# A minibinder for the copper chaperone PCu(A)C

The target is the copper chaperone PCu(A)C from Pseudomonadota.

Target sequence: MNLRSPSLATLALLLSSAALAHDYRAGDIRIDHPYARATVAGQTSGSAYFTMENTGRQGDALIAVQSPAAKSAEIHTMSMTADHVMRMREVDSIELKAQETVKMLPGEGYHIMLIGLTAPLKAGDKLPLALTFRKAGKANVTVAVEAGKAGAAEAKPNEHHQH

Starting binder sequence: QVNLDPKNLEYKMPKNLFKPGEKESQKLLNELIDMFLGLEVDPFFWNHLQQFIEKIKKMSEKERIKALKEFLKLYKERYKEQIEEKKRRQQ

Predicted structure:
């Protein structure tokens, strides 16, 4: 009897890697790591981020976003010039050239503005986001609300210990 | 200047905003702005900062200093790791 099978640890690592890849798709568009940041007290708007990869040979664009977690969702851009001029505005679309990857991050660049949140966003929350692409059509993604890098598991706001 | 169009916001981060005798509040404001430039902060932070700056323009120097310290306290802990990493890269 030959026992040359991969160890359970090796198999588990492979499964864990595949299970952690939260890919969403609309046609040729791959959408990766949709997240939002937890809100601070009194904040009534939020922002969401994700990576889009156009794996196709034709251009596309993200043209609309909706979520029941907000009254409306808008595609925004933000930039800061060398002379400290902050510019933030709504745009109609994010163009996705063939084979192009667009990564949204907090700070400069594109983000999804969630206007009129129905509730504060708390770390560990999930919210639906419906994306509409000009060519690829619609995709539904689940946005994970993150507390931040170092405190993701322990980022619950409370000076008292857990109940 | 604050752009009041909610779909097209343009705001120049102020340098010499306050009167010449109000140097401490201007220094604190500049330090606050510089602290958060280049960080991955949420767009709400900049909207809040813009509204805050318009509010403190109307305050006395003493009131501004207090308000600036309180605003910094609100956000410094939230972005602490990025602030410290930025400082290390600059040293």
């Amino acid at each position: 009897m030959n026992l040359r099978s991969p160890s359970l640890a090796t198999l588990a690592l492979l499964l864990s890697s595949a299970a952690l890849a939260h890919d969403y798709r609309a046609g040729d568009i791959r959408i990766d790591h949709p997240y939002a940041r937890a809100t601070v007290a009194g904040q009534t708007s939020g922002s969401a981020y994700f990576t889009m990869e156009n794996t196709g040979r034709q251009g596309d664009a993200l043209i609309a976003v909706q979520s029941p977690a907000a009254k409306s969702a808008e595609i925004h851009t933000m930039s800061m010039t060398a002379d400290h001029v902050m510019r933030m505005r709504e745009v109609d679309s994010i163009e996705l050239k063939a084979q192009e990857t667009v990564k949204m991050l907090p700070g400069e660049g594109y983000h999804i503005m969630l206007i009129g949140l129905t509730a504060p966003l708390k770390a560990g929350d999930k919210l639906p986001l419906a994306l509409t692409f000009r060519k690829a059509g619609k995709a539904n993604v689940t946005v994970a609300v993150e507390a931040g890098k170092a405190g993701a598991a322990e980022a619950k706001p409370n000076e008292h210990h857990q109940h | 200047q604050v752009n009041l169009d909610p779909k097209n916001l343009e705001y120049k981060m102020p340098k010499n905003l306050f009167k010449p005798g109000e140097k401490e509040s201007q220094k604190l404001l500049n330090e606050l702005i510089d602290m958060f430039l280049g960080l991955e902060v949420d767009p709400f932070f900049w909207n809040h900062l813009q509204q805050f700056i318009e509010k403190i323009k109307k305050m006395s120097e003493k009131e501004r200093i207090k308000a600036l310290k309180e605003f910094l306290k609100l956000y410094k802990e939230r972005y602490k790791e990025q602030i410290e990493e930025k400082k290390r890269r600059q040293q």

All structures and effects on binding described here are computed, not measured.

## 1. D42V

The binder's loop residue D42 rests against target R37 and hydrogen-bonds to target Y49. Replacing it with valine is predicted to impair binding, so the starting design remains the running best. The variant has no reliable pose, but valine can neither form that hydrogen bond nor complement arginine's charge, which may explain the loss.

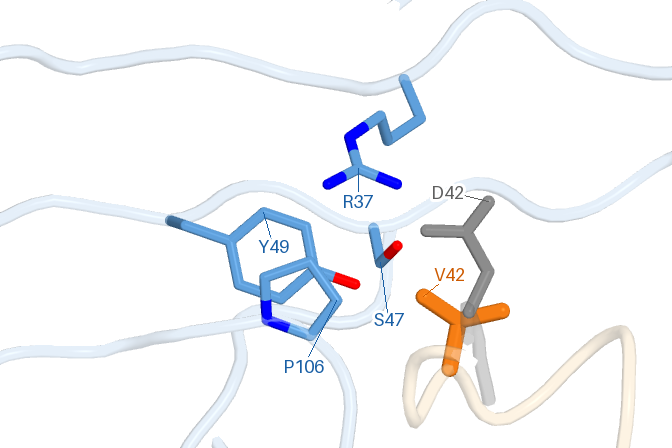
D42V overlaid on the earlier pose near target R37 and Y49, with the old side chain gray, the new one orange and target residues blue. Each close-up shows one of several predicted models, with close polar atoms joined by dashes; the text follows the consensus of the predictions, so the two can differ.

## 2. L9Y/D42N/F44L

Alongside D42, this variant changes strand residue L9, which contacts target M86 and pairs with the M88 backbone, and F44 in helix 2, which touches target Q43. The predicted effect is strongly negative. No dependable pose emerges, and this variant alone cannot apportion the damage among its mutations.

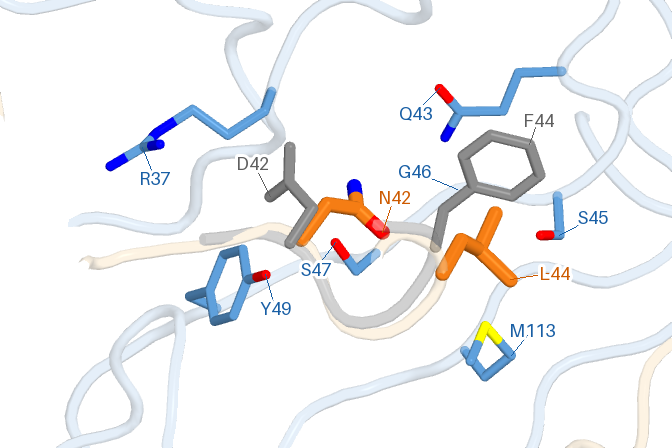
D42N and F44L overlaid on the earlier pose near target R37, Q43, S47 and Y49.

## 3. Q50I

Q50, in binder helix 2, has no lasting contact with the target. Isoleucine here is predicted to improve binding, and the variant becomes the running best. The new side chain only grazes target M86; a nonpolar residue may suit that methionine better than an amide does.

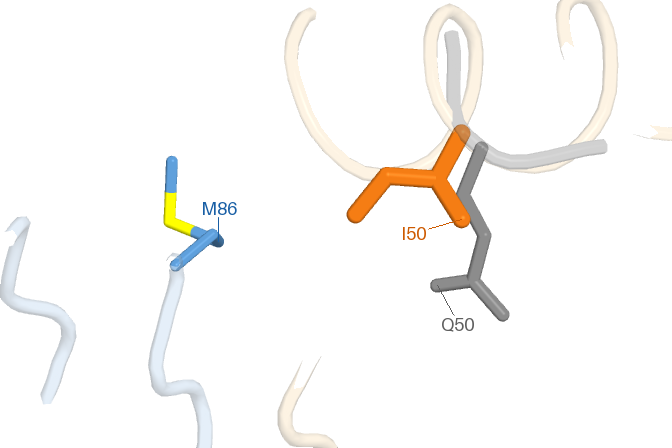
Q50I beside target M86.

## 4. L9Y

In the running best, binder L9 lies against target M88 and hydrogen-bonds to its backbone. Tyrosine leaves predicted binding essentially unchanged and is not kept. It preserves the pairing, touches target M86 and M88 and adds a backbone hydrogen bond with target R89, while binder E10 and N47 lose packing contacts. This tolerance suggests that the trouble in variant 2 involves D42N, F44L or both.

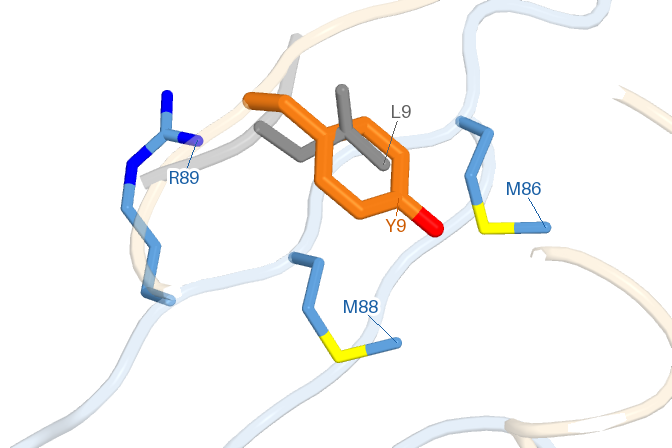
L9Y with target M86, M88 and R89.

## 5. E40P/D42A

Both mutations fall in the binder loop before helix 2, where E40 touches target P106 and D42 engages target R37 and Y49. Together they are predicted to impair binding and are dropped. The pose shifts, proline merely brushes target R37, and alanine holds no contact. Losing the aspartate is a plausible cause, as in variant 1, although proline may also distort the loop.

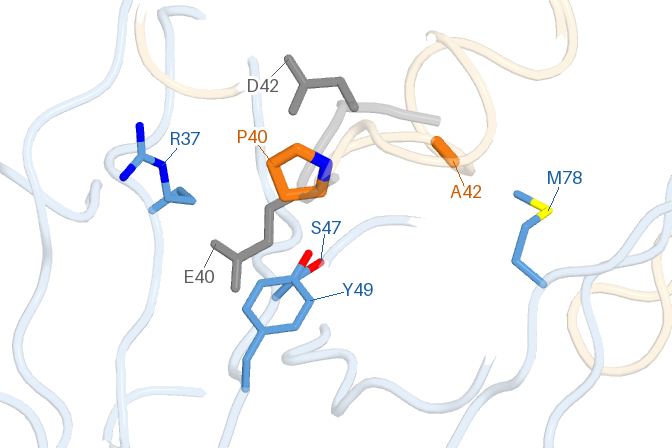
E40P/D42A near target R37 and Y49, with the old binder overlaid on the new pose.

## 6. K7M/Y11F/L37H

Binder K7, just before the strand, forms salt bridges with target E74 and E90. Strand residue Y11 pairs with the backbone of target M86, and L37 in helix 1 leans on target M80 and H84. Changing all three has a large negative predicted effect and leaves no credible pose. Lost charge pairing or a more polar residue at position 37 could contribute, but neither is isolated.

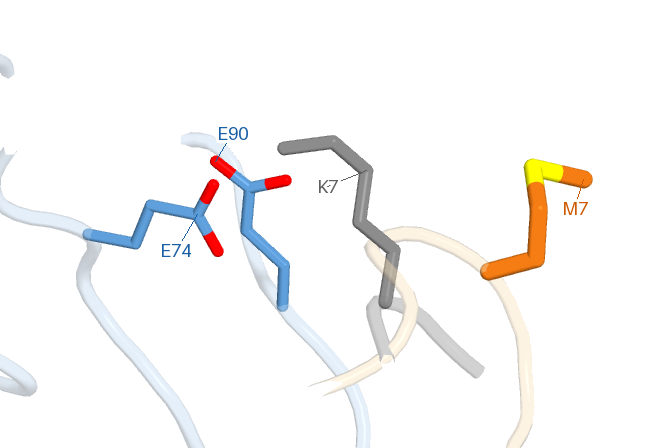
K7M with target E74 and E90.

## 7. K12Y

K12, on the binder strand, lies against target V85. Tyrosine is predicted to impair binding severely. With no trustworthy pose the reason is uncertain, but a rigid, neutral ring may fit poorly where a flexible cation sits near target D83.

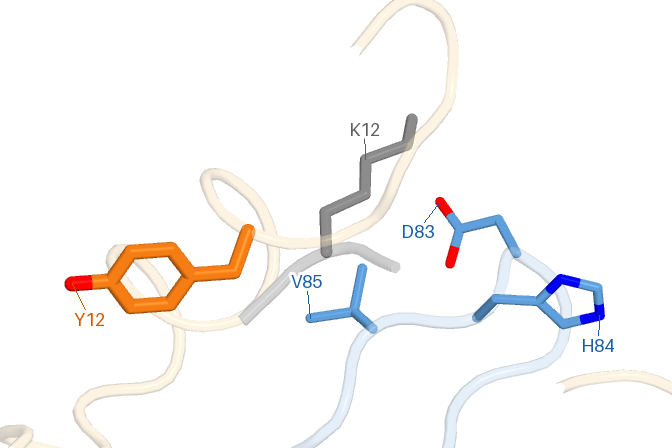
K12Y overlaid on the earlier pose beside target D83, H84 and V85.

## 8. V2A/E81P

Neither V2, near the binder's N-terminus, nor E81, in helix 3, touches the target consistently. The predicted effect is neutral, and the running best stands. The new residues also make no firm contact, so even proline, usually disruptive in a helix, appears tolerated here.

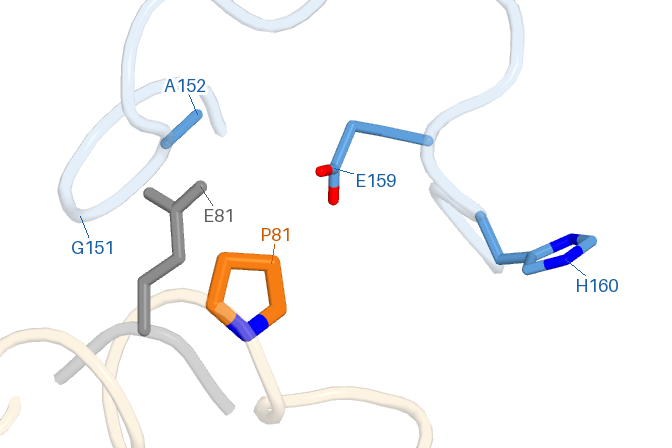
E81P with target G151, A152, E159 and H160.

## 9. F45D

F45 sits in binder helix 2 without a steady partner on the target. With aspartate the predicted effect is positive, and F45D joins Q50I in the running best. D45 makes no stable contact either, but the pose shifts: target R37 gains a salt bridge with binder D42 and packing from binder Y79, while binder N47 leaves target M88. The benefit seems indirect, perhaps arising from a better fit around the arginine.

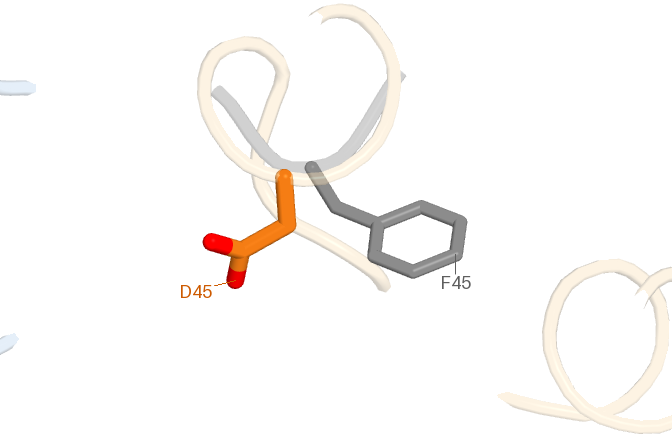
F45D, with no target residue close enough to be drawn.

## 10. R78L

R78, in binder helix 3, touches target V40 and lies close to the like charge of target R37. Leucine is predicted to impair binding and is not retained. It only skims target K149 and A150, and target R37 loses binder Y79 while gaining a salt bridge with binder D45. Giving up the V40 contact may cost more than relieving the repulsion returns.

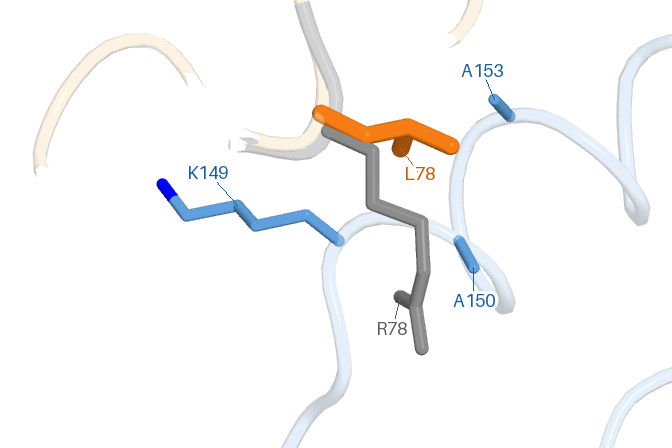
R78L near target K149 and A150, with the old binder overlaid on the new pose.

## 11. M13H

Just beyond the binder strand, M13 pairs with the backbone of target H84 and nestles against H84 and M86. The predicted effect of histidine is sharply negative, and the variant cannot be placed reliably. A polar ring probably cannot reproduce methionine's pliable, nonpolar packing.

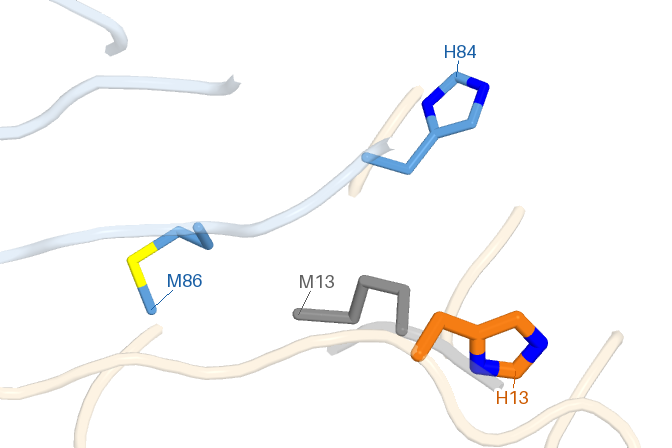
M13H with target H84 and M86.

## 12. R89K

The binder's R89, late in helix 3, has no persistent target contact. Lysine makes no appreciable difference to predicted binding and is not adopted. It too stays unengaged, as might be expected of a conservative exchange outside the interface, though binder L9 gains a backbone hydrogen bond.

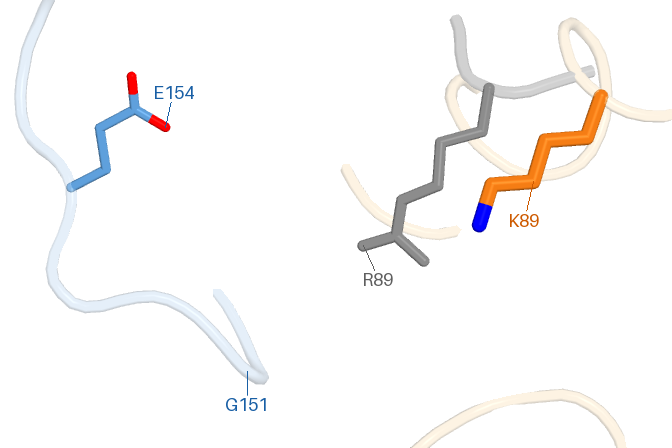
Binder R89K with target G151 and E154.

## 13. F44S/R78K

Binder F44 rests on target Q43, while binder R78 meets target V40 close to R37. The pair of mutations is predicted to improve binding, and both are carried forward. S44 hydrogen-bonds with target Q43 and S47 and fits against S45, G46 and M113. K78 contacts target R37 and V40 and hydrogen-bonds to the A38 backbone. Elsewhere, binder W46 and I50 lose contact with target M86.

A small hydroxyl side chain may let helix 2 approach the target strand closely, while lysine retains the reach and hydrogen-bond donor that leucine lacks. Neither mutation can be credited alone.

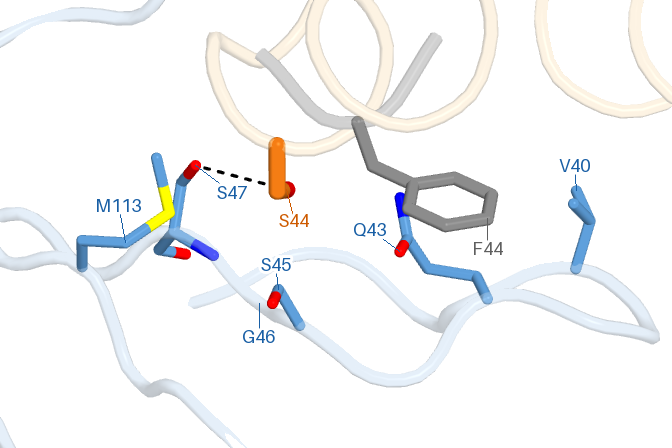
F44S among target Q43, S45, G46, S47 and M113.

## 14. P43K/S44K/H48L

In binder helix 2, P43 sits against target M78 and H111, S44 bonds with target Q43 and S47, and H48 touches target G42 and Q43. This variant is predicted to impair binding greatly and yields no reliable pose. Long, charged lysines may crowd a snug site, though H48L could share the responsibility.

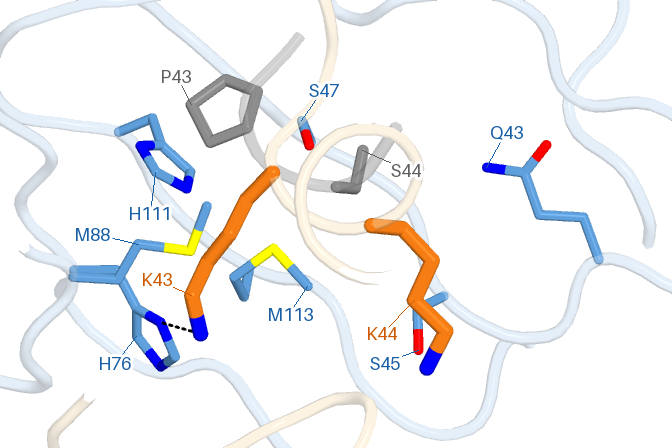
P43K and S44K near target Q43, S47, H111 and M113.

## 15. K12R

Binder K12 now forms a salt bridge with target D83 as well as touching V85. Predicted binding is about the same with arginine, so lysine stays. Arginine keeps both interactions. Set beside K12Y, this suggests that the position favors a long, flexible cation.

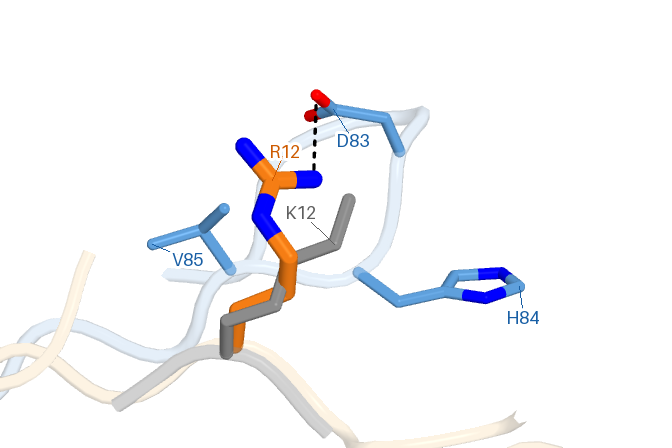
K12R with target D83, H84 and V85.

## 16. E40D/N47F/H48Y

Binder loop residue E40 makes a backbone hydrogen bond with target R37. In helix 2, N47 touches target M88, and H48 meets target G42 and Q43. The predicted effect is positive, making this variant the running best.

D40 keeps the backbone bond, and F47 settles against target M113. Y48 covers target V40, G42 and Q43 and hydrogen-bonds to the A41 and G42 backbone, while binder L74 gains contact with target A41. The aromatic rings plausibly offer nonpolar packing to the methionine and broader coverage of the loop, but the individual contributions are unresolved.

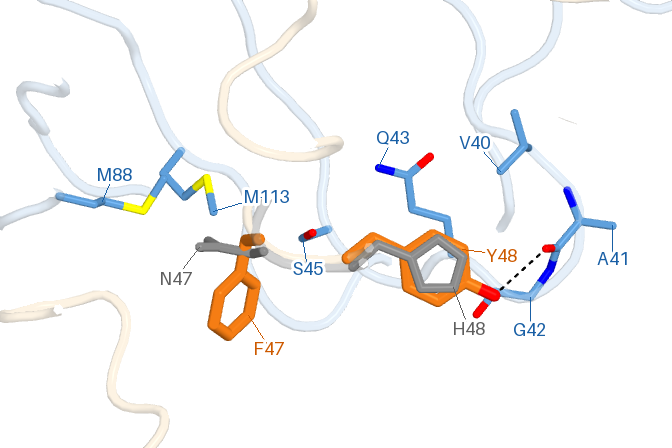
N47F and H48Y with target V40, A41, G42, Q43 and M113.

## 17. P6K/L9S/K12H

Binder loop residue P6 lightly touches a target patch that includes H76, M88 and I115. On the strand, L9 contacts target M86 and K12 contacts target V85. The combination is predicted to impair binding heavily and is set aside.

K6 only brushes target E90, S9 keeps its backbone pairing but loses the M86 packing, and H12 still touches V85. Binder K7 also loses its salt bridge with target E74. Backbone pairing apparently needs support from side chains, although no single mutation can be blamed.

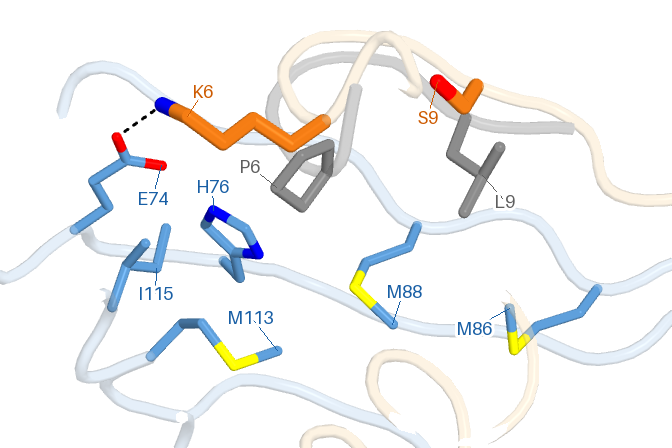
P6K and L9S near target E74, H76, M86 and M88.

## What the target favors

The best design overall is variant 16, which carries E40D/F44S/F45D/N47F/H48Y/Q50I/R78K. It is predicted to bind far better than the starting design, and its interface is modelled with confidence.

Final binder sequence: QVNLDPKNLEYKMPKNLFKPGEKESQKLLNELIDMFLGLDVDPSDWFYLIQFIEKIKKMSEKERIKALKEFLKLYKEKYKEQIEEKKRRQQ

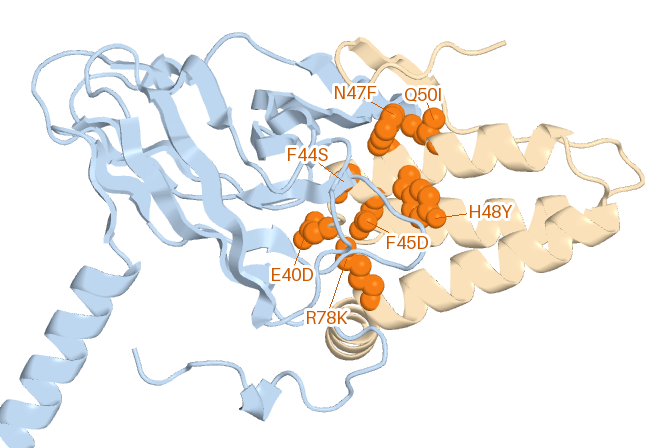
The final complex, with the target pale blue, the binder pale orange and side chains that differ from the start shown as orange spheres.

The predictions favor a binder whose residues 7 to 13 pair with the target backbone from H84 to E90. Complementary charges support this pairing, with binder K7 facing target E74 and E90, and binder E10 facing target R87. Position 9 accepts leucine or tyrosine, position 12 lysine or arginine, and position 13 prefers methionine to histidine.

Binder L37, P43, W46 and F47 supply nonpolar surfaces for target M78, M80 and M113, and isoleucine is preferred to glutamine at position 50. Target R37 and Y49 appear best served by aspartate at binder position 42, with another aspartate favored at 45. Serine at 44 fits against target S47, while tyrosine at 48 and lysine at 78 engage the target loop around V40, though these three are supported only in combination with other mutations.

The predictions argue against removing the aspartate at binder position 42, and against tyrosine at 12, histidine at 13 or leucine at 78. Less directly, they disfavor lysines at 43 and 44 and combinations that strip the paired segment of its salt bridges or nonpolar packing.